# Editing a minibinder against Oxynema cytosine deaminase

Target, cytosine deaminase from Oxynema (possibly one domain of it): MVFGSLYPFLAAIEPLPEAEILVVEGWLPDYALEAALAQFDRGNYRQLVTTGLPLARGSYLVEYRDFATLAAATLAAVGADRDRLVAVPGPAVMKDRTYASAVALREWSIATGTEVRAIDLISLGPHTRRSWLLFQLALSEIDVSVGAIAVEPMDYDPQRWWQSSAGVRSVISETIAYLYARFFQGTI

Starting minibinder: DDEDEFDEDMTDEELFQYMANELIRLYQYYEDQGDDPFDLDLYFDEDDGDYDYYYFKYYFLREVLEQV

This is the structural model for those sequences.
Amino acid sequence: MVFGSLYPFLAAIEPLPEAEILVVEGWLPDYALEAALAQFDRGNYRQLVTTGLPLARGSYLVEYRDFATLAAATLAAVGADRDRLVAVPGPAVMKDRTYASAVALREWSIATGTEVRAIDLISLGPHTRRSWLLFQLALSEIDVSVGAIAVEPMDYDPQRWWQSSAGVRSVISETIAYLYARFFQGTI
Amino acid sequence: DDEDEFDEDMTDEELFQYMANELIRLYQYYEDQGDDPFDLDLYFDEDDGDYDYYYFKYYFLREVLEQV
């Protein structure tokens, strides 16, 4: 028995050939940030942008107090060109955290006068479809097209996700979250 | 019988039903093996206070399980 359609739908890989900026969500694990740098190096992007919200715990104990600046520092440590690397932190919010990050990116584009028509968004596995939807929603207000690039998770086998508890939890949770975002949050 | 892959031309209603049907198939697969793949408490333990999302998750999972 093969459950072949949910994972590839959720873990979308739909980059835009015209994308000028590569955006990576800063909460992603280090291996996915490394994959984002590899994509940046292969592509024709002029900037690598990290998003993310403030850390909820331990912020007094760390130098980087939000996921955007932490991810940017991680990328720099693994060899990203600092002149092309930008952190775009978002506000602390109780809910709709992915959308808050997308809005912060929109506001950054407006505030800096960055005239971009297309971006690619890097996210992790099944989370990608929901992030893609929310970034499209936020960025449509300034007519920016959004592509998506899912990085494969390392805590289960994506080809057999239904055979492990980690895979099942990930796919079911993101299916429900995506449907909620698509049909109940899409009226935002 | 809709065995097609995701179609970019799907209506919102078709997409919702297709994804719900895939979850029904997954739960049926585990029921046929005598497994319980989920403790429902695992999905509700992650509720971060978004009541609207909590209700959606609860009623959606209940509807899926009624079809199994």

All structures and effects described here come from computer prediction rather than measurement.

## Step 1: Phe6→Leu/Asp52→Lys

The starting design is the first parent. Its Phe6 rests against target Ser5, Leu6 and Phe9, while Asp52 grazes target Tyr180. Computed binding goes down, and the parent stays. The variant has no reliable placement on the target. Leucine may cover less surface than the ring, but the two edits cannot be separated.

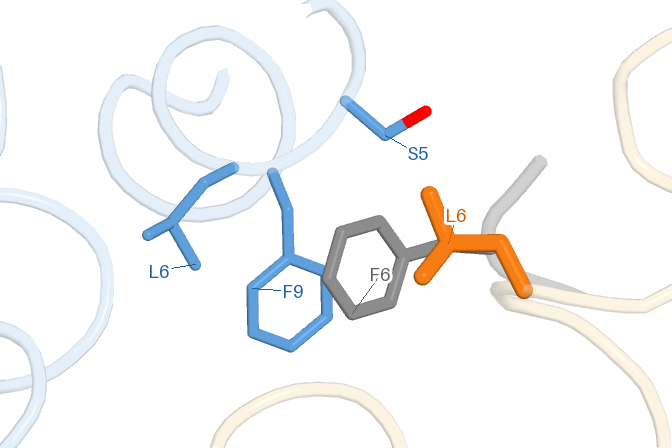
Phe6→Leu beside target Ser5, Leu6 and Phe9, with the old side chain gray, the new one orange and target residues blue. Throughout, dashed lines are the polar contacts of just the one model drawn; the discussion ignores those that don't recur across predictions.

## Step 2: Leu26→Tyr/Asp50→Glu/Asp52→Met/Phe56→His

Binder Leu26 packs against target Phe3, Trp161 and Ile172, and Phe56 against target Ile176, Leu179, Tyr180 and Phe184. Asp50 lies by target Lys95 and the like-charged Asp96; Asp52 brushes target Tyr180.

This variant falls far behind in the prediction and is dropped. Its binding mode is uncertain, but a bulkier residue at 26 and a more polar one at 56 could disturb two hydrophobic patches at once.

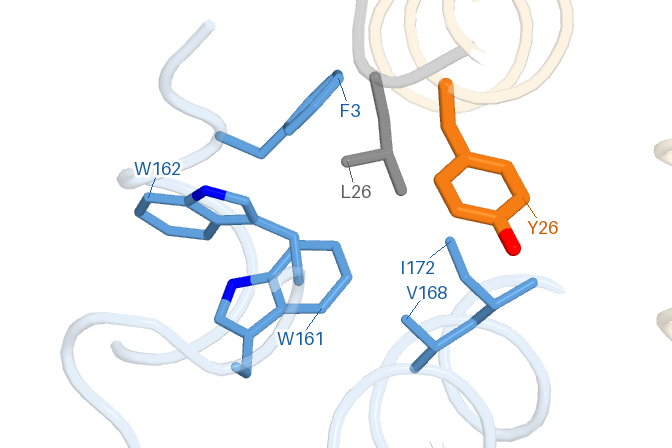
Leu26→Tyr with target Phe3, Trp161, Trp162, Val168 and Ile172.

## Step 3: Phe38→Ile/Tyr53→Val

The binder's loop residue Phe38 covers target Val168 and Ile172, and Tyr53, in helix 2, meets target Ala177 and Tyr180. The pair is expected to reduce affinity, so the parent stands. No dependable pose emerges. Shorter, branched side chains may fail to reach the surface the rings covered.

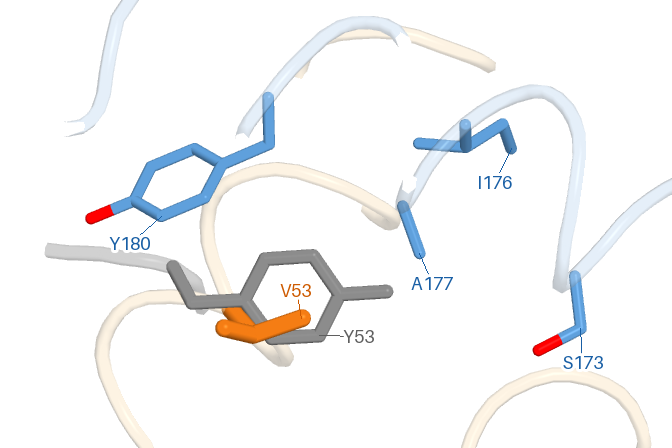
Tyr53→Val with target Ser173, Ile176, Ala177 and Tyr180.

## Step 4: Tyr29→Ile/Lys57→Trp

In binder helix 1, Tyr29 touches target Met1, Phe3 and Trp162; in helix 2, Lys57 leans on target Ile176. The variant underperforms in silico and is set aside.

Ile29 keeps only target Phe3, while Trp57 reaches target Ile176 and Leu179. The binder shifts, and its Tyr30 loses a hydrogen bond to the target Trp162 backbone. New hydrophobic contacts apparently do not compensate for the looser hold around that tryptophan.

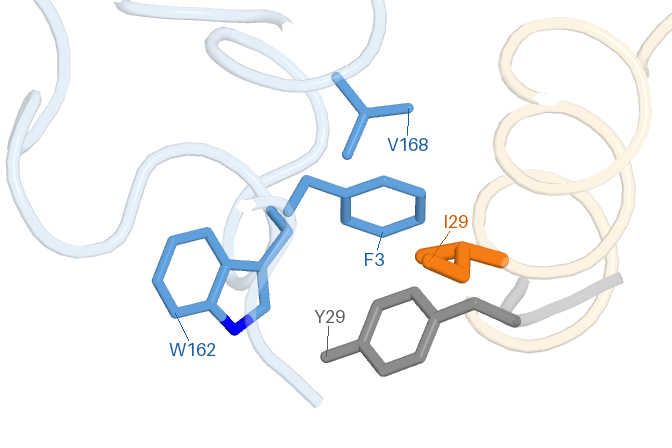
Tyr29→Ile near target Phe3, Trp162 and Val168, with the old binder laid onto the new pose.

## Step 5: Phe6→Gly/Tyr30→Ser

Binder Phe6 sits on target Ser5, Leu6 and Phe9. Tyr30 hydrogen-bonds to the target Trp162 backbone and packs against target Val168. Computed binding goes down, leaving the parent in place.

Gly6 makes no lasting contact, and Ser30 only skims target Val168. Serine keeps a hydroxyl but is probably too short to deliver it to the same backbone partner.

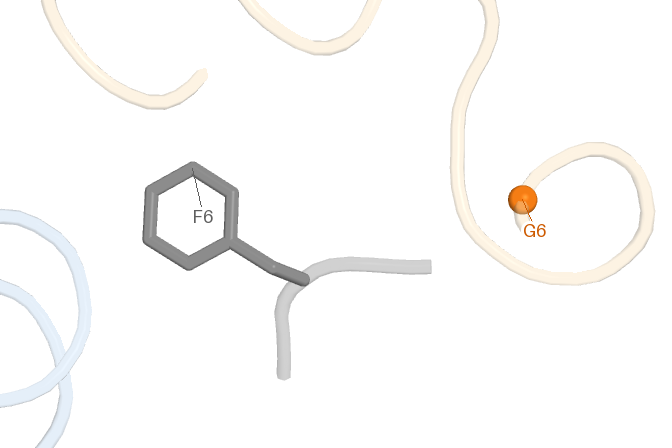
Phe6→Gly, with the old binder laid onto the new pose and no target residue close enough to draw.

## Step 6: Phe6→Trp/Leu23→Val/Tyr29→Phe/Phe60→Glu

Binder Phe6 and Tyr29 cover the target's N-terminal stretch, with Tyr29 also on target Trp162. Leu23 touches target Thr175, and Phe60 lies on target Ile176 and Leu179.

The set is expected to reduce affinity sharply and is discarded. Without a trustworthy pose, one can only suspect Glu60, which would put a charge against two greasy side chains.

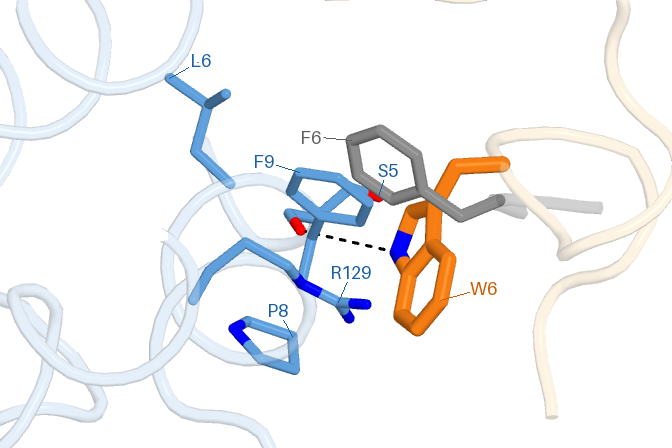
Phe6→Trp with target Ser5, Leu6, Pro8, Phe9 and Arg129.

## Step 7: Tyr18→Asn/Glu22→Phe/Phe56→Met/Leu61→Tyr

Binder Tyr18 hydrogen-bonds to target Ser5, and Glu22 touches target Leu6. Phe56 spans target Ile176, Leu179, Tyr180 and Phe184, while Leu61 meets target Ile176. The parent stays, as this variant comes out behind in the prediction.

Phe22 gains target Phe3 and Trp161, but Asn18 and Tyr61 make no steady contact. Met56 picks up target Ala177 and gives up Leu179 and Phe184. The losses seem to outweigh the added ring.

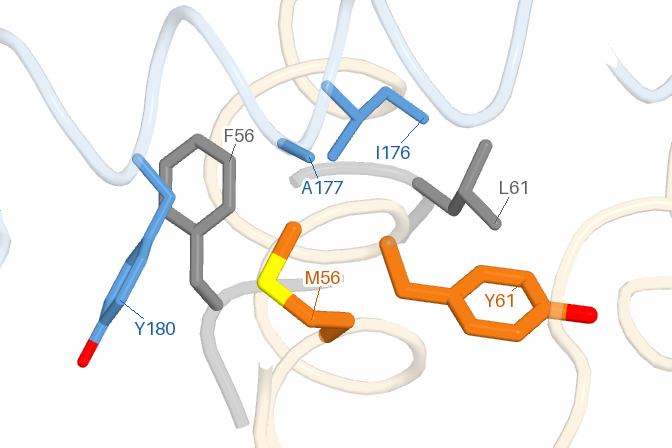
Phe56→Met/Leu61→Tyr near target Ile176, Ala177 and Tyr180, with the old binder laid onto the new pose.

## Step 8: Glu22→Tyr/Asp48→Asn/Tyr53→Phe/Phe56→Tyr

Binder Glu22 contacts target Leu6, Asp48 grazes target Met94, and Tyr53 and Phe56 both press on target Tyr180 and its neighbors. Computed binding goes down steeply, and the edits are dropped.

There is no reliable pose to explain this. Tyr56 may bury a hydroxyl without a partner, though any of the edits could contribute.

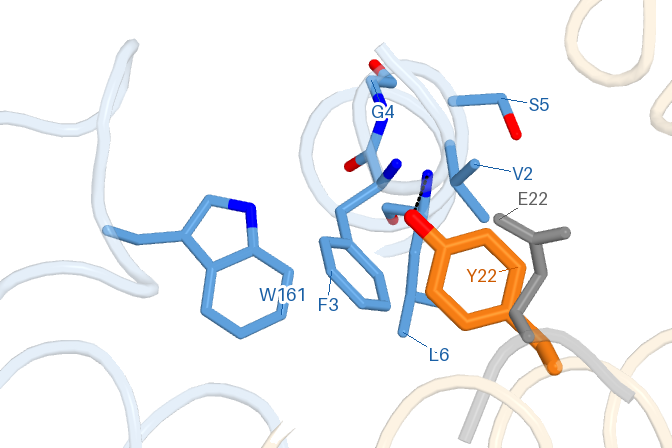
Glu22→Tyr with target Val2, Phe3, Gly4, Ser5, Leu6 and Trp161.

## Step 9: Tyr29→Glu/Tyr43→Met

Binder Tyr29 lies against target Met1, Phe3 and Trp162, and the loop residue Tyr43 against target Ile172. The variant underperforms in silico and is not kept. Its placement is unresolved, but glutamate is plausibly a poor match for that aromatic patch.

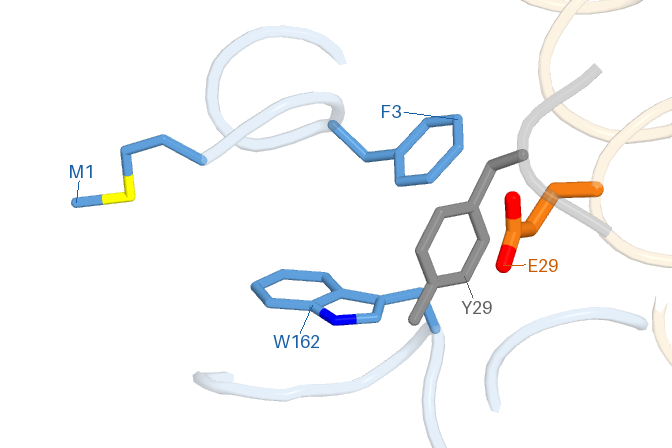
Tyr29→Glu with target Met1, Phe3 and Trp162.

## Step 10: Phe16→Thr/Tyr53→Trp

Binder Phe16 packs on target Leu179 and Phe183, and Tyr53 on target Ala177 and Tyr180. Together the edits are expected to reduce affinity greatly, so the parent remains. No convincing complex forms in the model. Threonine may leave hydrophobic surface uncovered, and tryptophan may fit poorly in the tyrosine's place.

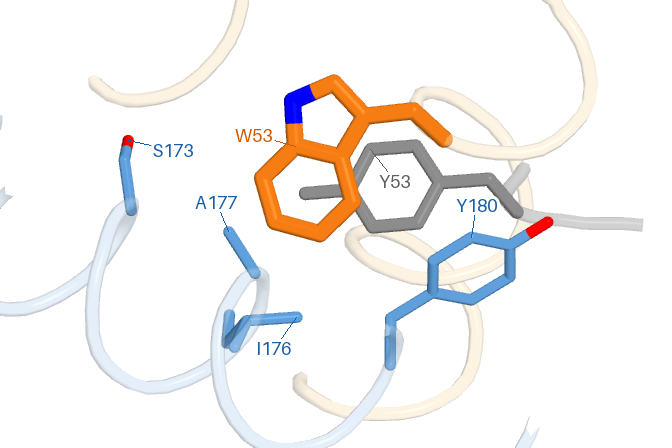
Tyr53→Trp with target Ser173, Ile176, Ala177 and Tyr180.

## Step 11: Glu8→Pro/Arg25→Lys/Asp47→Tyr/Glu63→Lys

Binder Arg25 leans on target Phe3; Glu8, Asp47 and Glu63 have no steady target partner. This variant comes out ahead in the prediction and becomes the parent.

Lys25 touches target Met1 and Phe3 and hydrogen-bonds to the target Val2 backbone. Tyr47 brushes target Arg97, while Pro8 and Lys63 make no steady contact. Binder Leu15 gains target Leu179 and Arg182, although Phe6 and Phe16 lose some packing. The new hydrogen bond may help, as may removing three acids from a very acidic binder, but no edit is isolated.

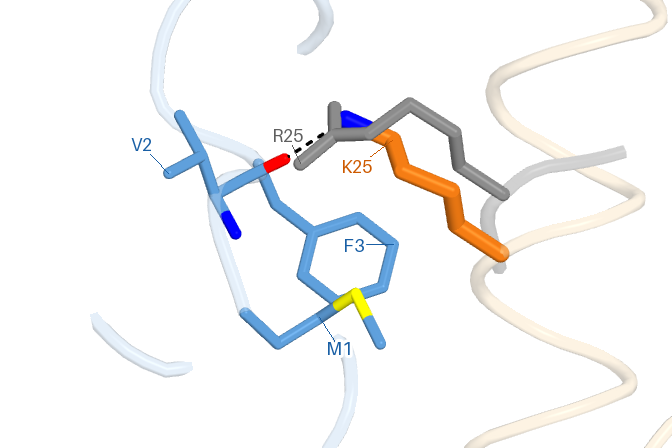
Arg25→Lys with target Met1, Val2 and Phe3.

## Step 12: Asp12→Phe/Tyr30→Val

Binder Asp12 forms a salt bridge with target Arg182 and touches target Phe183. Tyr30 holds the target's Trp162 backbone and Val168. Computed binding goes down, so the step 11 design stays.

Phe12 packs against target Leu179, Phe183 and Phe184, but the salt bridge is gone, and Val30 loses touch with the target. Extra hydrophobic packing apparently cannot make up for these losses.

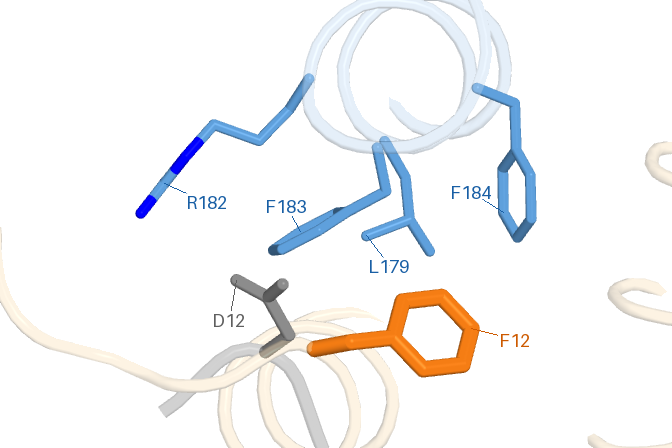
Asp12→Phe with target Leu179, Arg182, Phe183 and Phe184.

## Step 13: Asp4→Leu/Glu22→Gly/Tyr47→Lys/Asp52→Gln

The backbone of binder Asp4 hydrogen-bonds to target Ser5. Glu22 touches target Leu6, Tyr47 skims target Arg97, and Asp52 rests on target Tyr180. The variant underperforms badly in silico and is rejected.

Its pose is uncertain. Glycine could destabilize helix 1, and Lys47 could be repelled by target Arg97.

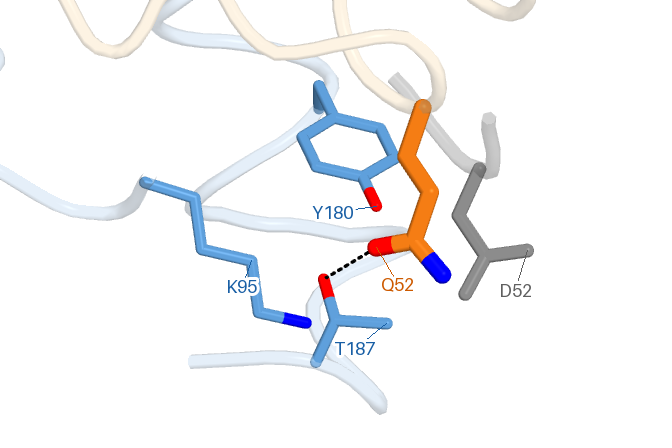
Asp52→Gln with target Lys95, Tyr180 and Thr187.

## Step 14: Phe44→Asp/Asp52→Lys

The binder's loop residue Phe44 has no steady target contact, and Asp52 lies against target Tyr180. The pair is expected to enhance affinity and is carried forward.

Asp44 forms a salt bridge with target Arg130, despite the nearby like charge of target Glu174. Lys52 still packs on target Tyr180, and binder Leu40 gains target Val168 and Arg169. The bridge may anchor the loop. Lys52 also appeared in step 1, so its company or background seems to matter.

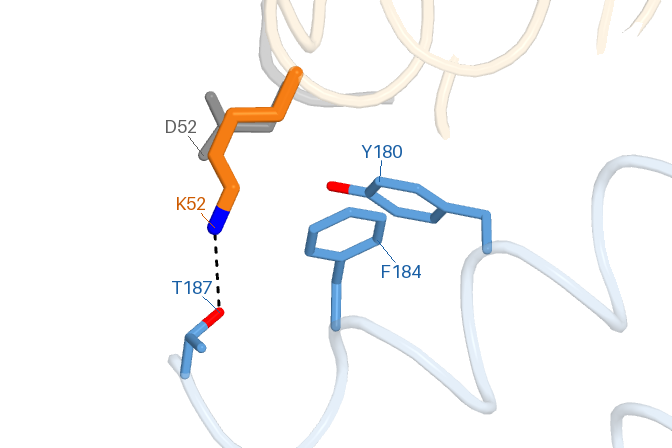
Asp52→Lys with target Tyr180, Phe184 and Thr187.

## Step 15: Tyr29→Ala/Tyr30→Arg/Asp44→Ala/Phe60→Asp

Binder Tyr29 and Tyr30 engage target Phe3, Trp162 and Val168. Asp44 pairs with target Arg130, and Phe60 covers target Thr175, Ile176 and Leu179. In the prediction this variant comes out far behind and is dropped.

No reliable pose remains, probably because three rings and a salt bridge disappear while an acid is placed at a hydrophobic contact.

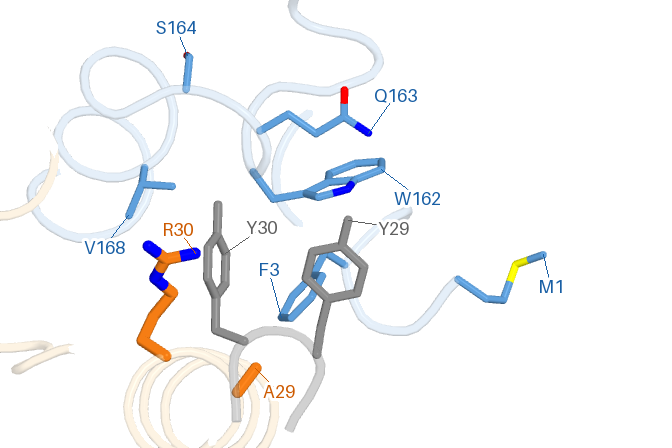
Tyr29→Ala/Tyr30→Arg with target Met1, Phe3, Trp162, Gln163, Ser164 and Val168.

## The resulting design

The best design is that of step 14, carrying Glu8→Pro/Arg25→Lys/Phe44→Asp/Asp47→Tyr/Asp52→Lys/Glu63→Lys. It far outperforms the start in silico, with a confidently predicted interface.

Final sequence: DDEDEFDPDMTDEELFQYMANELIKLYQYYEDQGDDPFDLDLYDDEYDGDYKYYYFKYYFLRKVLEQV

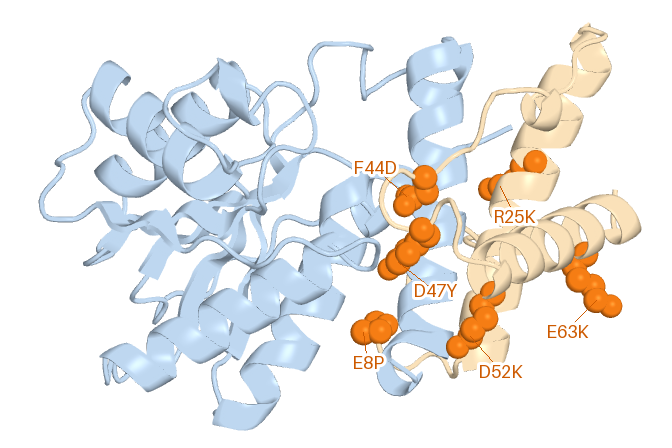
The whole final complex, with the target pale blue, the binder pale orange and side chains that differ from the start as orange spheres.

## What this target wants

The predictions favor broad hydrophobic coverage of the target helix from Val168 to Phe184. Binder Phe16, Tyr53, Phe56 and Phe60 supply rings, supported by Leu15, Met19 and Leu23 and by Phe38, Leu40 and Leu42 in the loop. Binder Leu26 and Tyr29 cover the patch formed by target Phe3, Trp161 and Trp162, and Phe6 meets target Phe9.

Around this core, the models favor polar groups with specific partners: binder Tyr30 with the target Trp162 backbone, Tyr18 with target Ser5, Asp12 with target Arg182, and Asp44 and Glu46 with target Arg130.

They argue against shrinking the contact rings, placing acids at binder positions 29 or 60, and trading polar anchors for bulk. Even ring-for-ring swaps appear only in losing variants, whereas both predicted gains include edits at positions with no steady contact. Since every step combines edits, these preferences remain inferences.